# Designing a minibinder for a bacterial NUDIX domain-containing protein

Target sequence: MLVVRGDDVLLLERAHPPRRGFLDVPGGFMEAGEEIEAAARRELREETGLALGRVDMLGFFWDTYFLSGFGRFPVMNFYFVGHWRRGVPRAADDAASASWVPLGALPRLRRRFAWAHMTPLFRELARWARRRSAADGPARG

Starting binder sequence: GLKVRVPDRLAEALIELSAKHPDKVLEAVKAIYRSQRLKASGEKSEAYIDSKEDLVEVAKRPIEGSEEPPITEEEAQELAEMLLEIFEEAMA

This is the structural model for those sequences.
Amino acid sequence: MLVVRGDDVLLLERAHPPRRGFLDVPGGFMEAGEEIEAAARRELREETGLALGRVDMLGFFWDTYFLSGFGRFPVMNFYFVGHWRRGVPRAADDAASASWVPLGALPRLRRRFAWAHMTPLFRELARWARRRSAADGPARG
Amino acid sequence: GLKVRVPDRLAEALIELSAKHPDKVLEAVKAIYRSQRLKASGEKSEAYIDSKEDLVEVAKRPIEGSEEPPITEEEAQELAEMLLEIFEEAMA
């Protein structure tokens, strides 16, 4: 889940392998019996305590995930985006810290991203943010 | 992101389709997601995906602005089967 607050996005520092200490966004695995958006919202609440209003699906990336005891397996890694409305993000469960990061700072941080696909992901996020700013107009407070 | 496991037996074929028809695959996935969201809300819609044939029809529609080659009937059938299996298995 990409959580946007003005020109910032929420990043988490990973607390555990794989990629301990690298930057990621809230996420996890879809569980049996879950719809995909509900799973994304559950993971956001578990990791940060946040809940969002409307979200959009940006898309997905192919990935290979390693899980001790199960080996490597293919996943479709989905990304949703929504606007922050309220609450202070907490680093819970598998995150060491949570921070608001300006979208303009993301190119400087790419070597710290947990996954290579986060570079094209944040390019799509920037496109989404520009479309939303134009659509919202000045009438919003 | 939100990770959805793909059965090993499906992965190679679906990755190949994604490489050839990236916009079609994404649109088919979004159609499944949109259908789930509408059903959960109780909103009646012609966008429901209730059968494989519904998803095959979505996959075969031209995408405005896309330069991908048209998906064949066989590719659309295979895509629909694989995606529905992945999402149904995840929901099981």

All structures and binding outcomes here are computed predictions, not measurements.

## Step 1: G1I and V25F

Should we worry that G1I and V25F might wreck binding?

Result: No, predicted binding stays about the same. Binder I1 adds side-chain packing against target V25, F61 and N77, while binder F25 reaches beyond target F60 to M76 and F78. Other contacts disappear, possibly offsetting these gains. Only improvements are carried forward, so the starting design remains the running best.

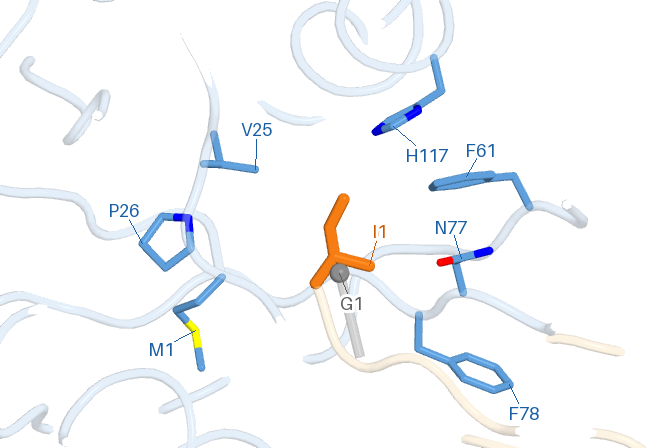
G1I near target V25, P26, F61 and N77, with the old side chain gray, the new one orange and target residues blue. Throughout, dashed lines are the polar contacts of just the one model drawn; the description keeps to bonds found in a majority of the models.

## Step 2: V25I and F87Y

Are V25I and F87Y likely to reinforce the interaction?

Result: No, they likely undermine it. Binder position 25 still touches target F60. In the binder's fourth helix, however, F87 rests against target I36 and F78, whereas Y87 finds no stable contact. The added hydroxyl may suit this greasy patch poorly.

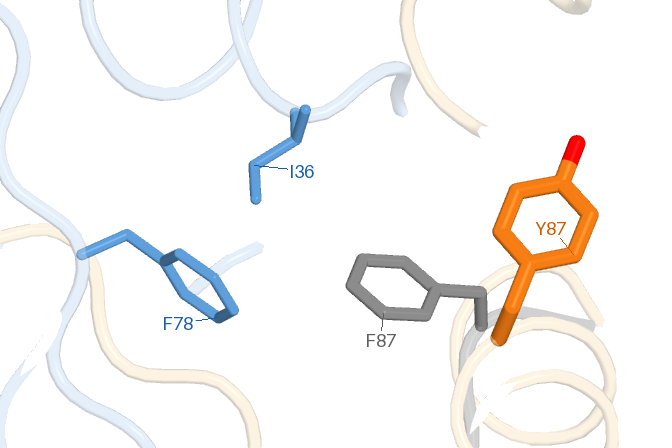
F87Y with target I36 and F78.

## Step 3: L2E and A92L

Do L2E and A92L compromise binding relative to the running best?

Result: No, they are predicted to roughly match it. In the binder's first strand, E2 keeps leucine's contacts with target I36, A39 and A40. It hydrogen-bonds to the target's G28 backbone, perhaps compensating for the like charge of nearby target E43. Binder position 92 remains peripheral.

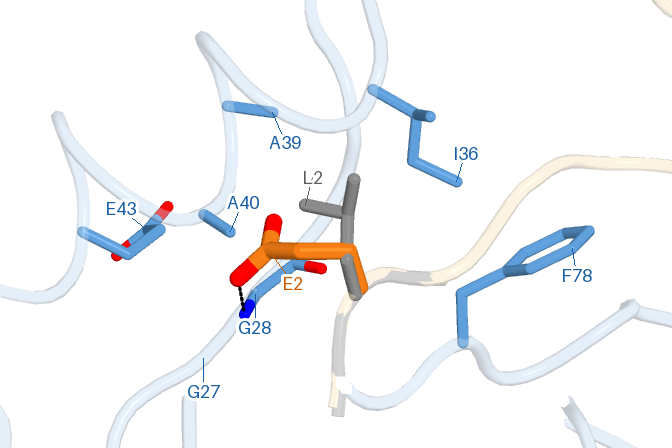
L2E among target G28, I36, A39, A40 and E43.

## Step 4: L2V and M91Q

Do L2V and M91Q weaken or strengthen binding?

Result: They strengthen it in the prediction, and both enter the running best. Binder V2 loses target M30 but retains I36, A39, A40 and the backbone hydrogen bond to F78. Binder Q91 keeps its backbone bond to target G33. Valine's compact shape and preference for strands may help, though neither substitution is tested alone.

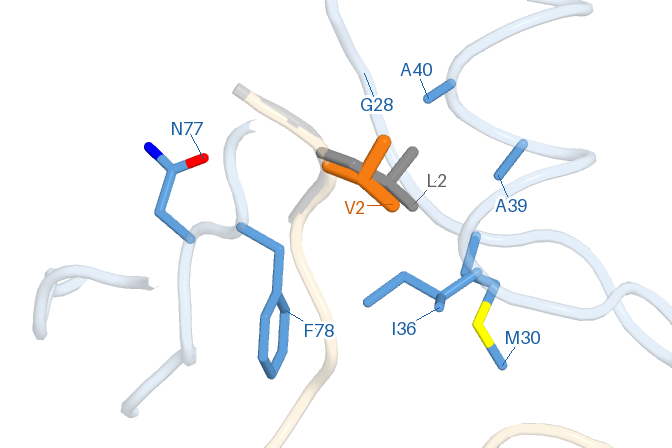
L2V among target M30, I36, A39, A40 and F78.

## Step 5: G1S and V2S

Is there reason to fear that G1S and V2S will damage binding?

Result: Yes, predicted binding worsens sharply. Binder S1 adds a backbone bond to target P26. Binder S2 trades valine's packing on target A39 and A40 for hydrogen bonds to the helix backbone. Serine may leave this nonpolar pocket underfilled, although S1 could also contribute.

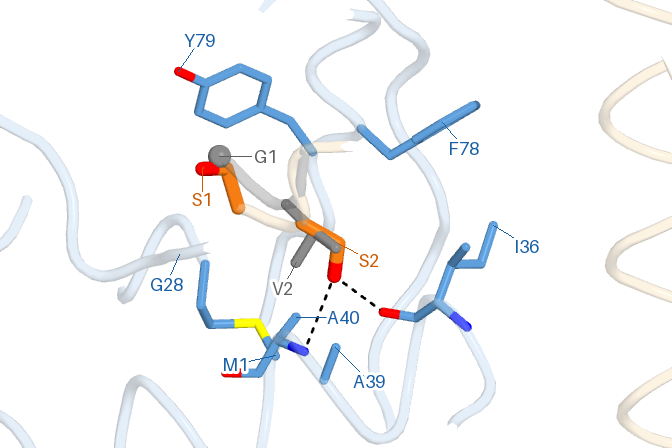
V2S and G1S near target G28, I36, A39, A40 and Y79.

## Step 6: K3Q and L83H

Is the interaction likely to be reinforced by K3Q and L83H?

Result: No, it is likely to be severely undermined. Beforehand, binder K3 pairs its backbone with target G28 and M30 and lies against F29, Y65 and V75, while binder L83 only grazes target M76. The variant cannot be placed reliably on the target, so contacts cannot explain the loss.

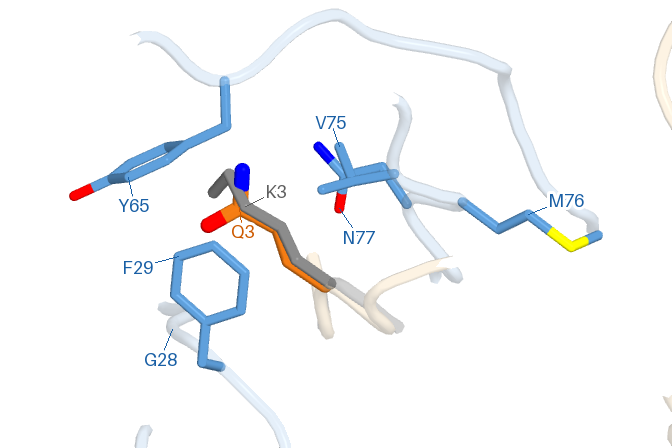
The K3Q site with target G28, F29, Y65 and V75.

## Step 7: V4I and L14M

Compared with the running best, do V4I and L14M compromise binding?

Result: No, they are a predicted improvement, and both are kept. Binder I4 preserves valine's packing on target M30 and F78 and its backbone bond to M76. In the binder's first helix, M14 meets target W62 as leucine does. A snugger hydrophobic fit is plausible, but the credit cannot be divided.

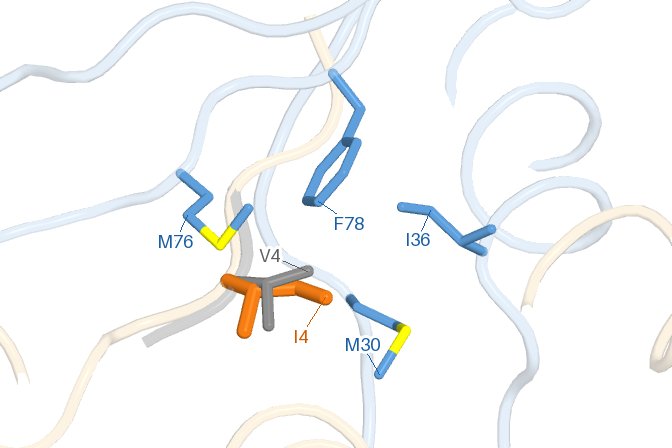
V4I beside target M30, M76 and F78.

## Step 8: V2M and R5L

Do V2M and R5L make binding weaker or stronger?

Result: Weaker, according to the model. Binder M2 spreads farther than valine, reaching target G27, G28, F29 and E43, while binder position 5 shifts from target F73 to F29. Crowding at position 2 or the lost F73 contact could be responsible.

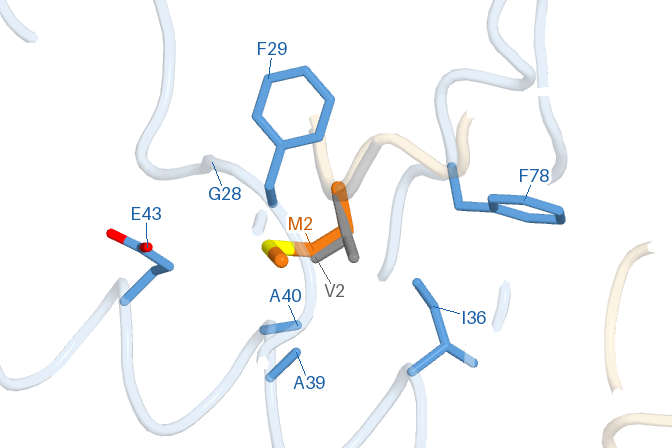
V2M among target G28, F29, I36, A40 and E43.

## Step 9: V2I and V29M

Should we be concerned that V2I and V29M might spoil binding?

Result: Yes, a large drop is predicted. Binder I2 extends to target G27 and E43. In the binder's second helix, V29 touches target M57, F60 and F78, but M29 retains only F78. Binder F87 also loses target F78, suggesting that packing across the hydrophobic face is disturbed.

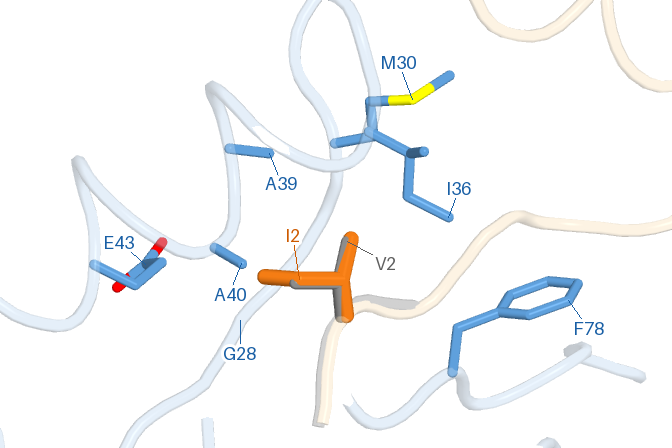
V2I among target M30, I36, A39, A40 and E43.

## Step 10: K3E and A90Y

Are K3E and A90Y likely to bolster the interaction?

Result: No, they likely leave it as is. Binder E3 keeps the backbone bonds to target G28 and M30, despite losing Y65 and approaching the like-charged D63. Binder Y90 settles against target M30, which alanine only brushes. Backbone pairing may matter more than charge at position 3.

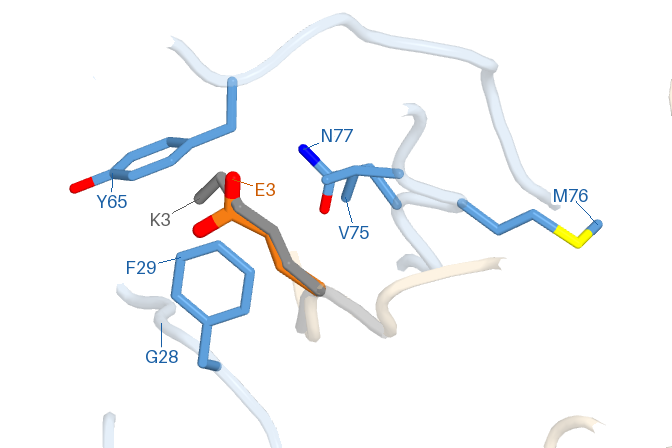
K3E near target G28, F29, Y65 and N77.

## Step 11: I15K and Y33G

Do I15K and Y33G compromise binding relative to the running best?

Result: No, they improve predicted binding and are carried forward. Binder K15 lies against target W62 as isoleucine does, presumably through its hydrocarbon stem. Binder G33 gives up tyrosine's packing on target I36, E37, M57 and F80 and its hydrogen bond to E37. These losses do not explain the gain; removing bulk may let the binder settle differently.

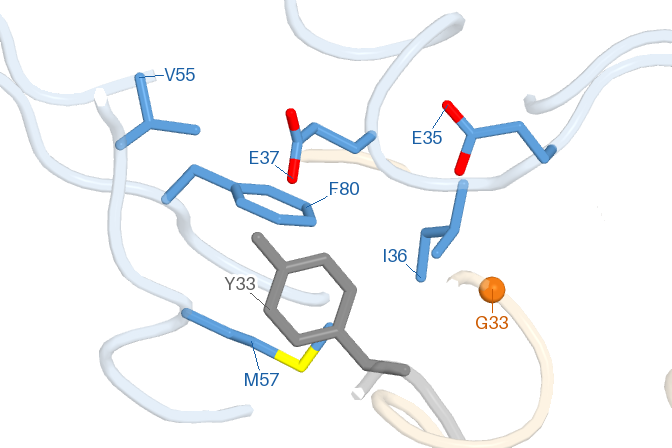
Y33G near target I36, E37, M57 and F80.

## Step 12: V6I and K30V

Is binding weakened or strengthened by V6I and K30V?

Result: It is greatly weakened in the prediction. In the loop after the binder's strand, I6 adds packing on target P74 and V75. Binder V30 hardly reaches target M57, which lysine packs against, and binder V29 loses M57 too. Either crowding in the loop or poorer coverage of M57 could explain the drop.

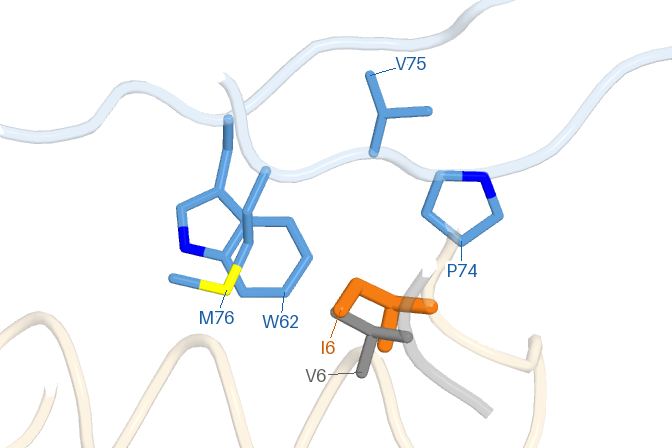
V6I beside target W62, P74, V75 and M76.

## Step 13: V2K and Q36S

Should we worry that V2K and Q36S might ruin binding?

Result: Yes, binding is predicted to become much worse. Binder S36 keeps glutamine's contact with target E35. Binder K2 occupies valine's pocket and hydrogen-bonds to the backbone of target G28 and F29, but brings positive charge near target R42. Repulsion and partial burial of that charge are plausible costs.

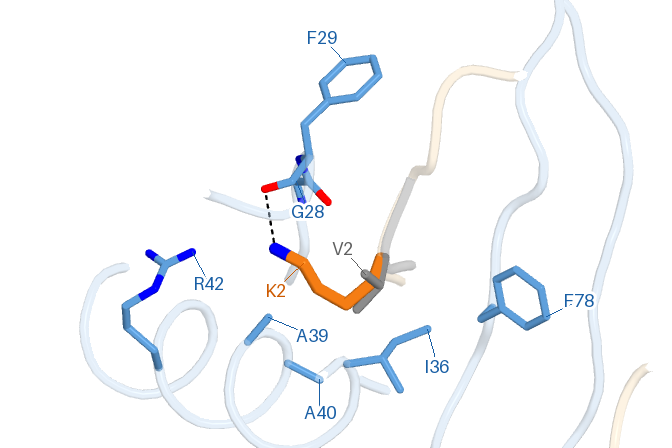
V2K near target G28, F29, I36, A40 and R42.

## Step 14: M14E and A90D

Is the interaction likely to be reinforced by M14E and A90D?

Result: No, it is likely to be heavily undermined. Binder E14 touches target W62 and M76 just as methionine does, and binder D90 presses against target M30, which alanine only skims. Both put carboxylates against nonpolar side chains, where shedding water is probably costly.

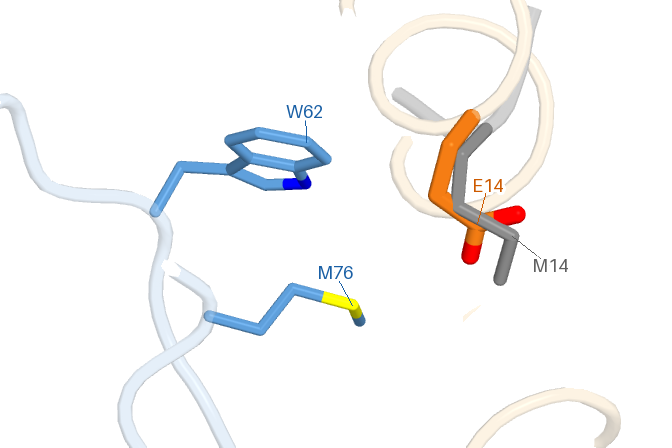
M14E against target W62 and M76.

## Step 15: K3D and S18A

Do K3D and S18A compromise binding compared with the running best?

Result: No, predicted binding is about level. Binder D3 preserves the strand's backbone bonds and replaces packing on target N77 with a hydrogen bond. Binder A18 keeps target F60 but loses serine's hydrogen bond to W62, which therefore seems dispensable in this combination.

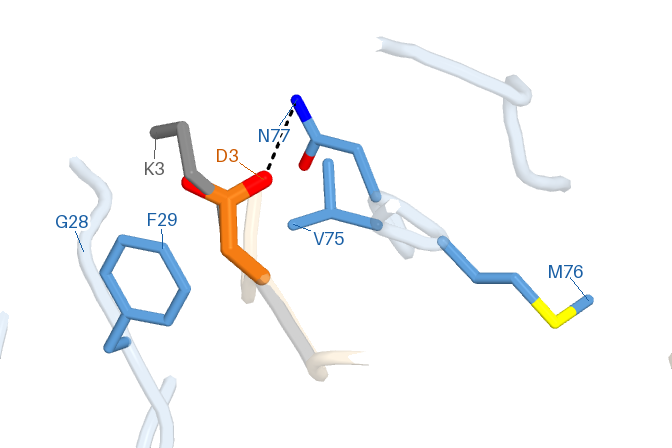
K3D near target G28, F29 and N77.

## Step 16: V2F and Q91M

Do V2F and Q91M weaken or strengthen binding?

Result: They are expected to weaken it. Binder F2 leaves target A39 and A40 and packs on F78 and F80, suggesting that the ring does not fit valine's pocket. Binder M91 swaps glutamine's contacts with target M30 and the E34 backbone for G33, which may also matter.

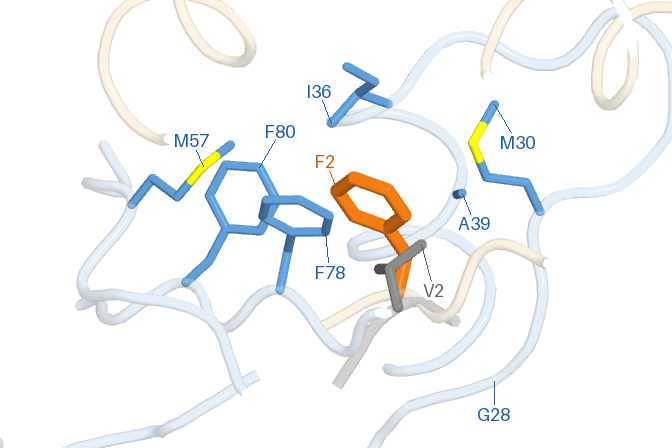
V2F among target M30, I36, A39, F78 and F80.

## Step 17: A11S and R37K

Is there cause to fear that A11S and R37K will hurt binding?

Result: No, predicted binding seems little affected. Binder S11 keeps alanine's contact with target P74. Binder K37 loses arginine's salt bridges to target E35 and E37, so those links may contribute little.

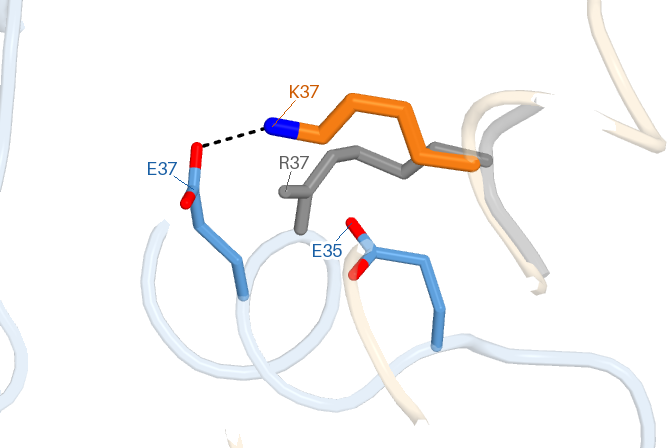
R37K near target E35 and E37.

## Step 18: G1D and Q91N

Are G1D and Q91N likely to reinforce the interaction?

Result: No, it likely stays much the same. Binder D1 adds a backbone bond to target P26 and packing on N77 and Y79, while binder V2 and K3 lose N77. Binder N91 lets go of target M30 but hydrogen-bonds to the backbone of G33 as well as E34. These exchanges may balance out.

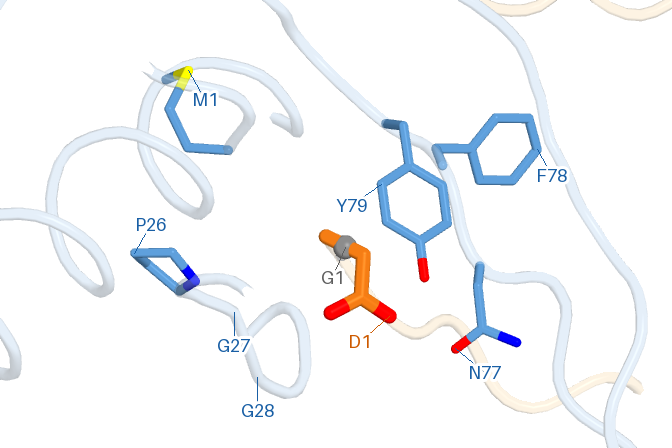
G1D near target P26, G28, N77 and Y79.

## Step 19: D8G and V29I

Do D8G and V29I compromise binding relative to the running best?

Result: Yes, the prediction says they do. Binder position 8 only grazes target P74 either way, and binder I29 touches target I36, M57 and F78 as valine does. The contacts offer no clear explanation, though isoleucine may crowd the site or glycine may loosen the binder's first helix.

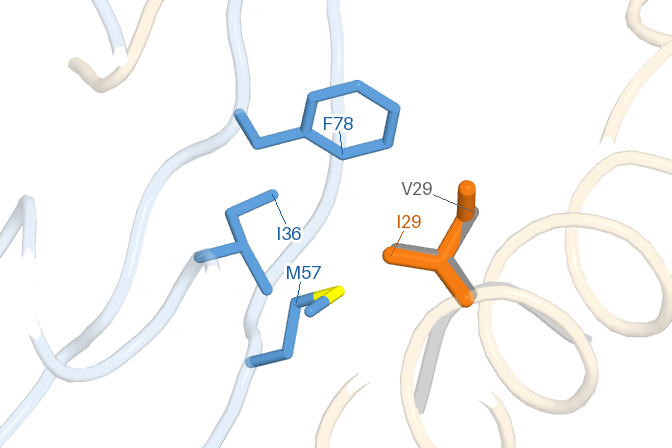
V29I against target I36, M57 and F78.

## The overall best design

The best design comes from step 11 and carries L2V, V4I, L14M, I15K, Y33G and M91Q. It is predicted to bind far better than the starting design, with a confidently modelled interface.

Final binder sequence: GVKIRVPDRLAEAMKELSAKHPDKVLEAVKAIGRSQRLKASGEKSEAYIDSKEDLVEVAKRPIEGSEEPPITEEEAQELAEMLLEIFEEAQA

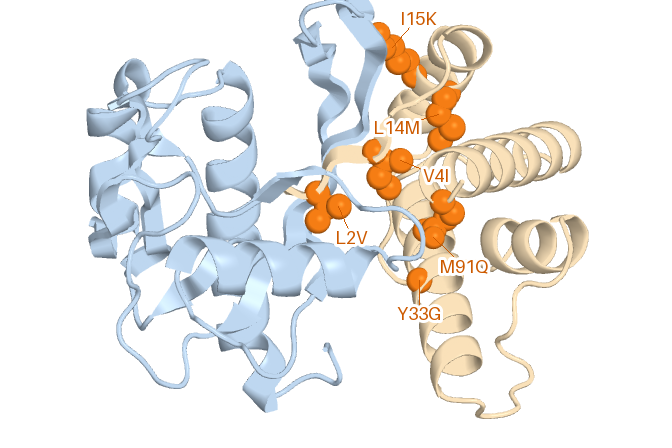
The final complex, with the target pale blue, the binder pale orange and side chains that differ from the start as orange spheres.

## What this target wants from a binder

The predictions favor an N-terminal binder strand that pairs its backbone with target G28, M30, P74, M76 and F78. Compact valine suits binder position 2, beside target I36, A39 and A40. Pairs that replace it with serine, methionine, isoleucine, lysine or phenylalanine all fare worse, although glutamate roughly matches the original leucine. Isoleucine at binder position 4 and valine at 6 complete the favored packing.

The predictions also favor nonpolar cover for the target's hydrophobic face: binder M14 on target W62 and M76, binder V25 on target F60, binder V29 on target M57 and F78, and binder F87 on target M30 and I36. Long binder side chains at 15 and 30 lie against target W62 and M57, respectively. Binder position 33 needs no large side chain, and positions 1, 3 and 37 tolerate some change.

The modelled outcomes argue against enlarging binder V6 or V29, shortening K30, adding a hydroxyl to F87, or placing acids at 14 and 90. Since every substitution is tested with a partner, these preferences are inferences. Throughout, a good fit appears to count for more than additional contacts.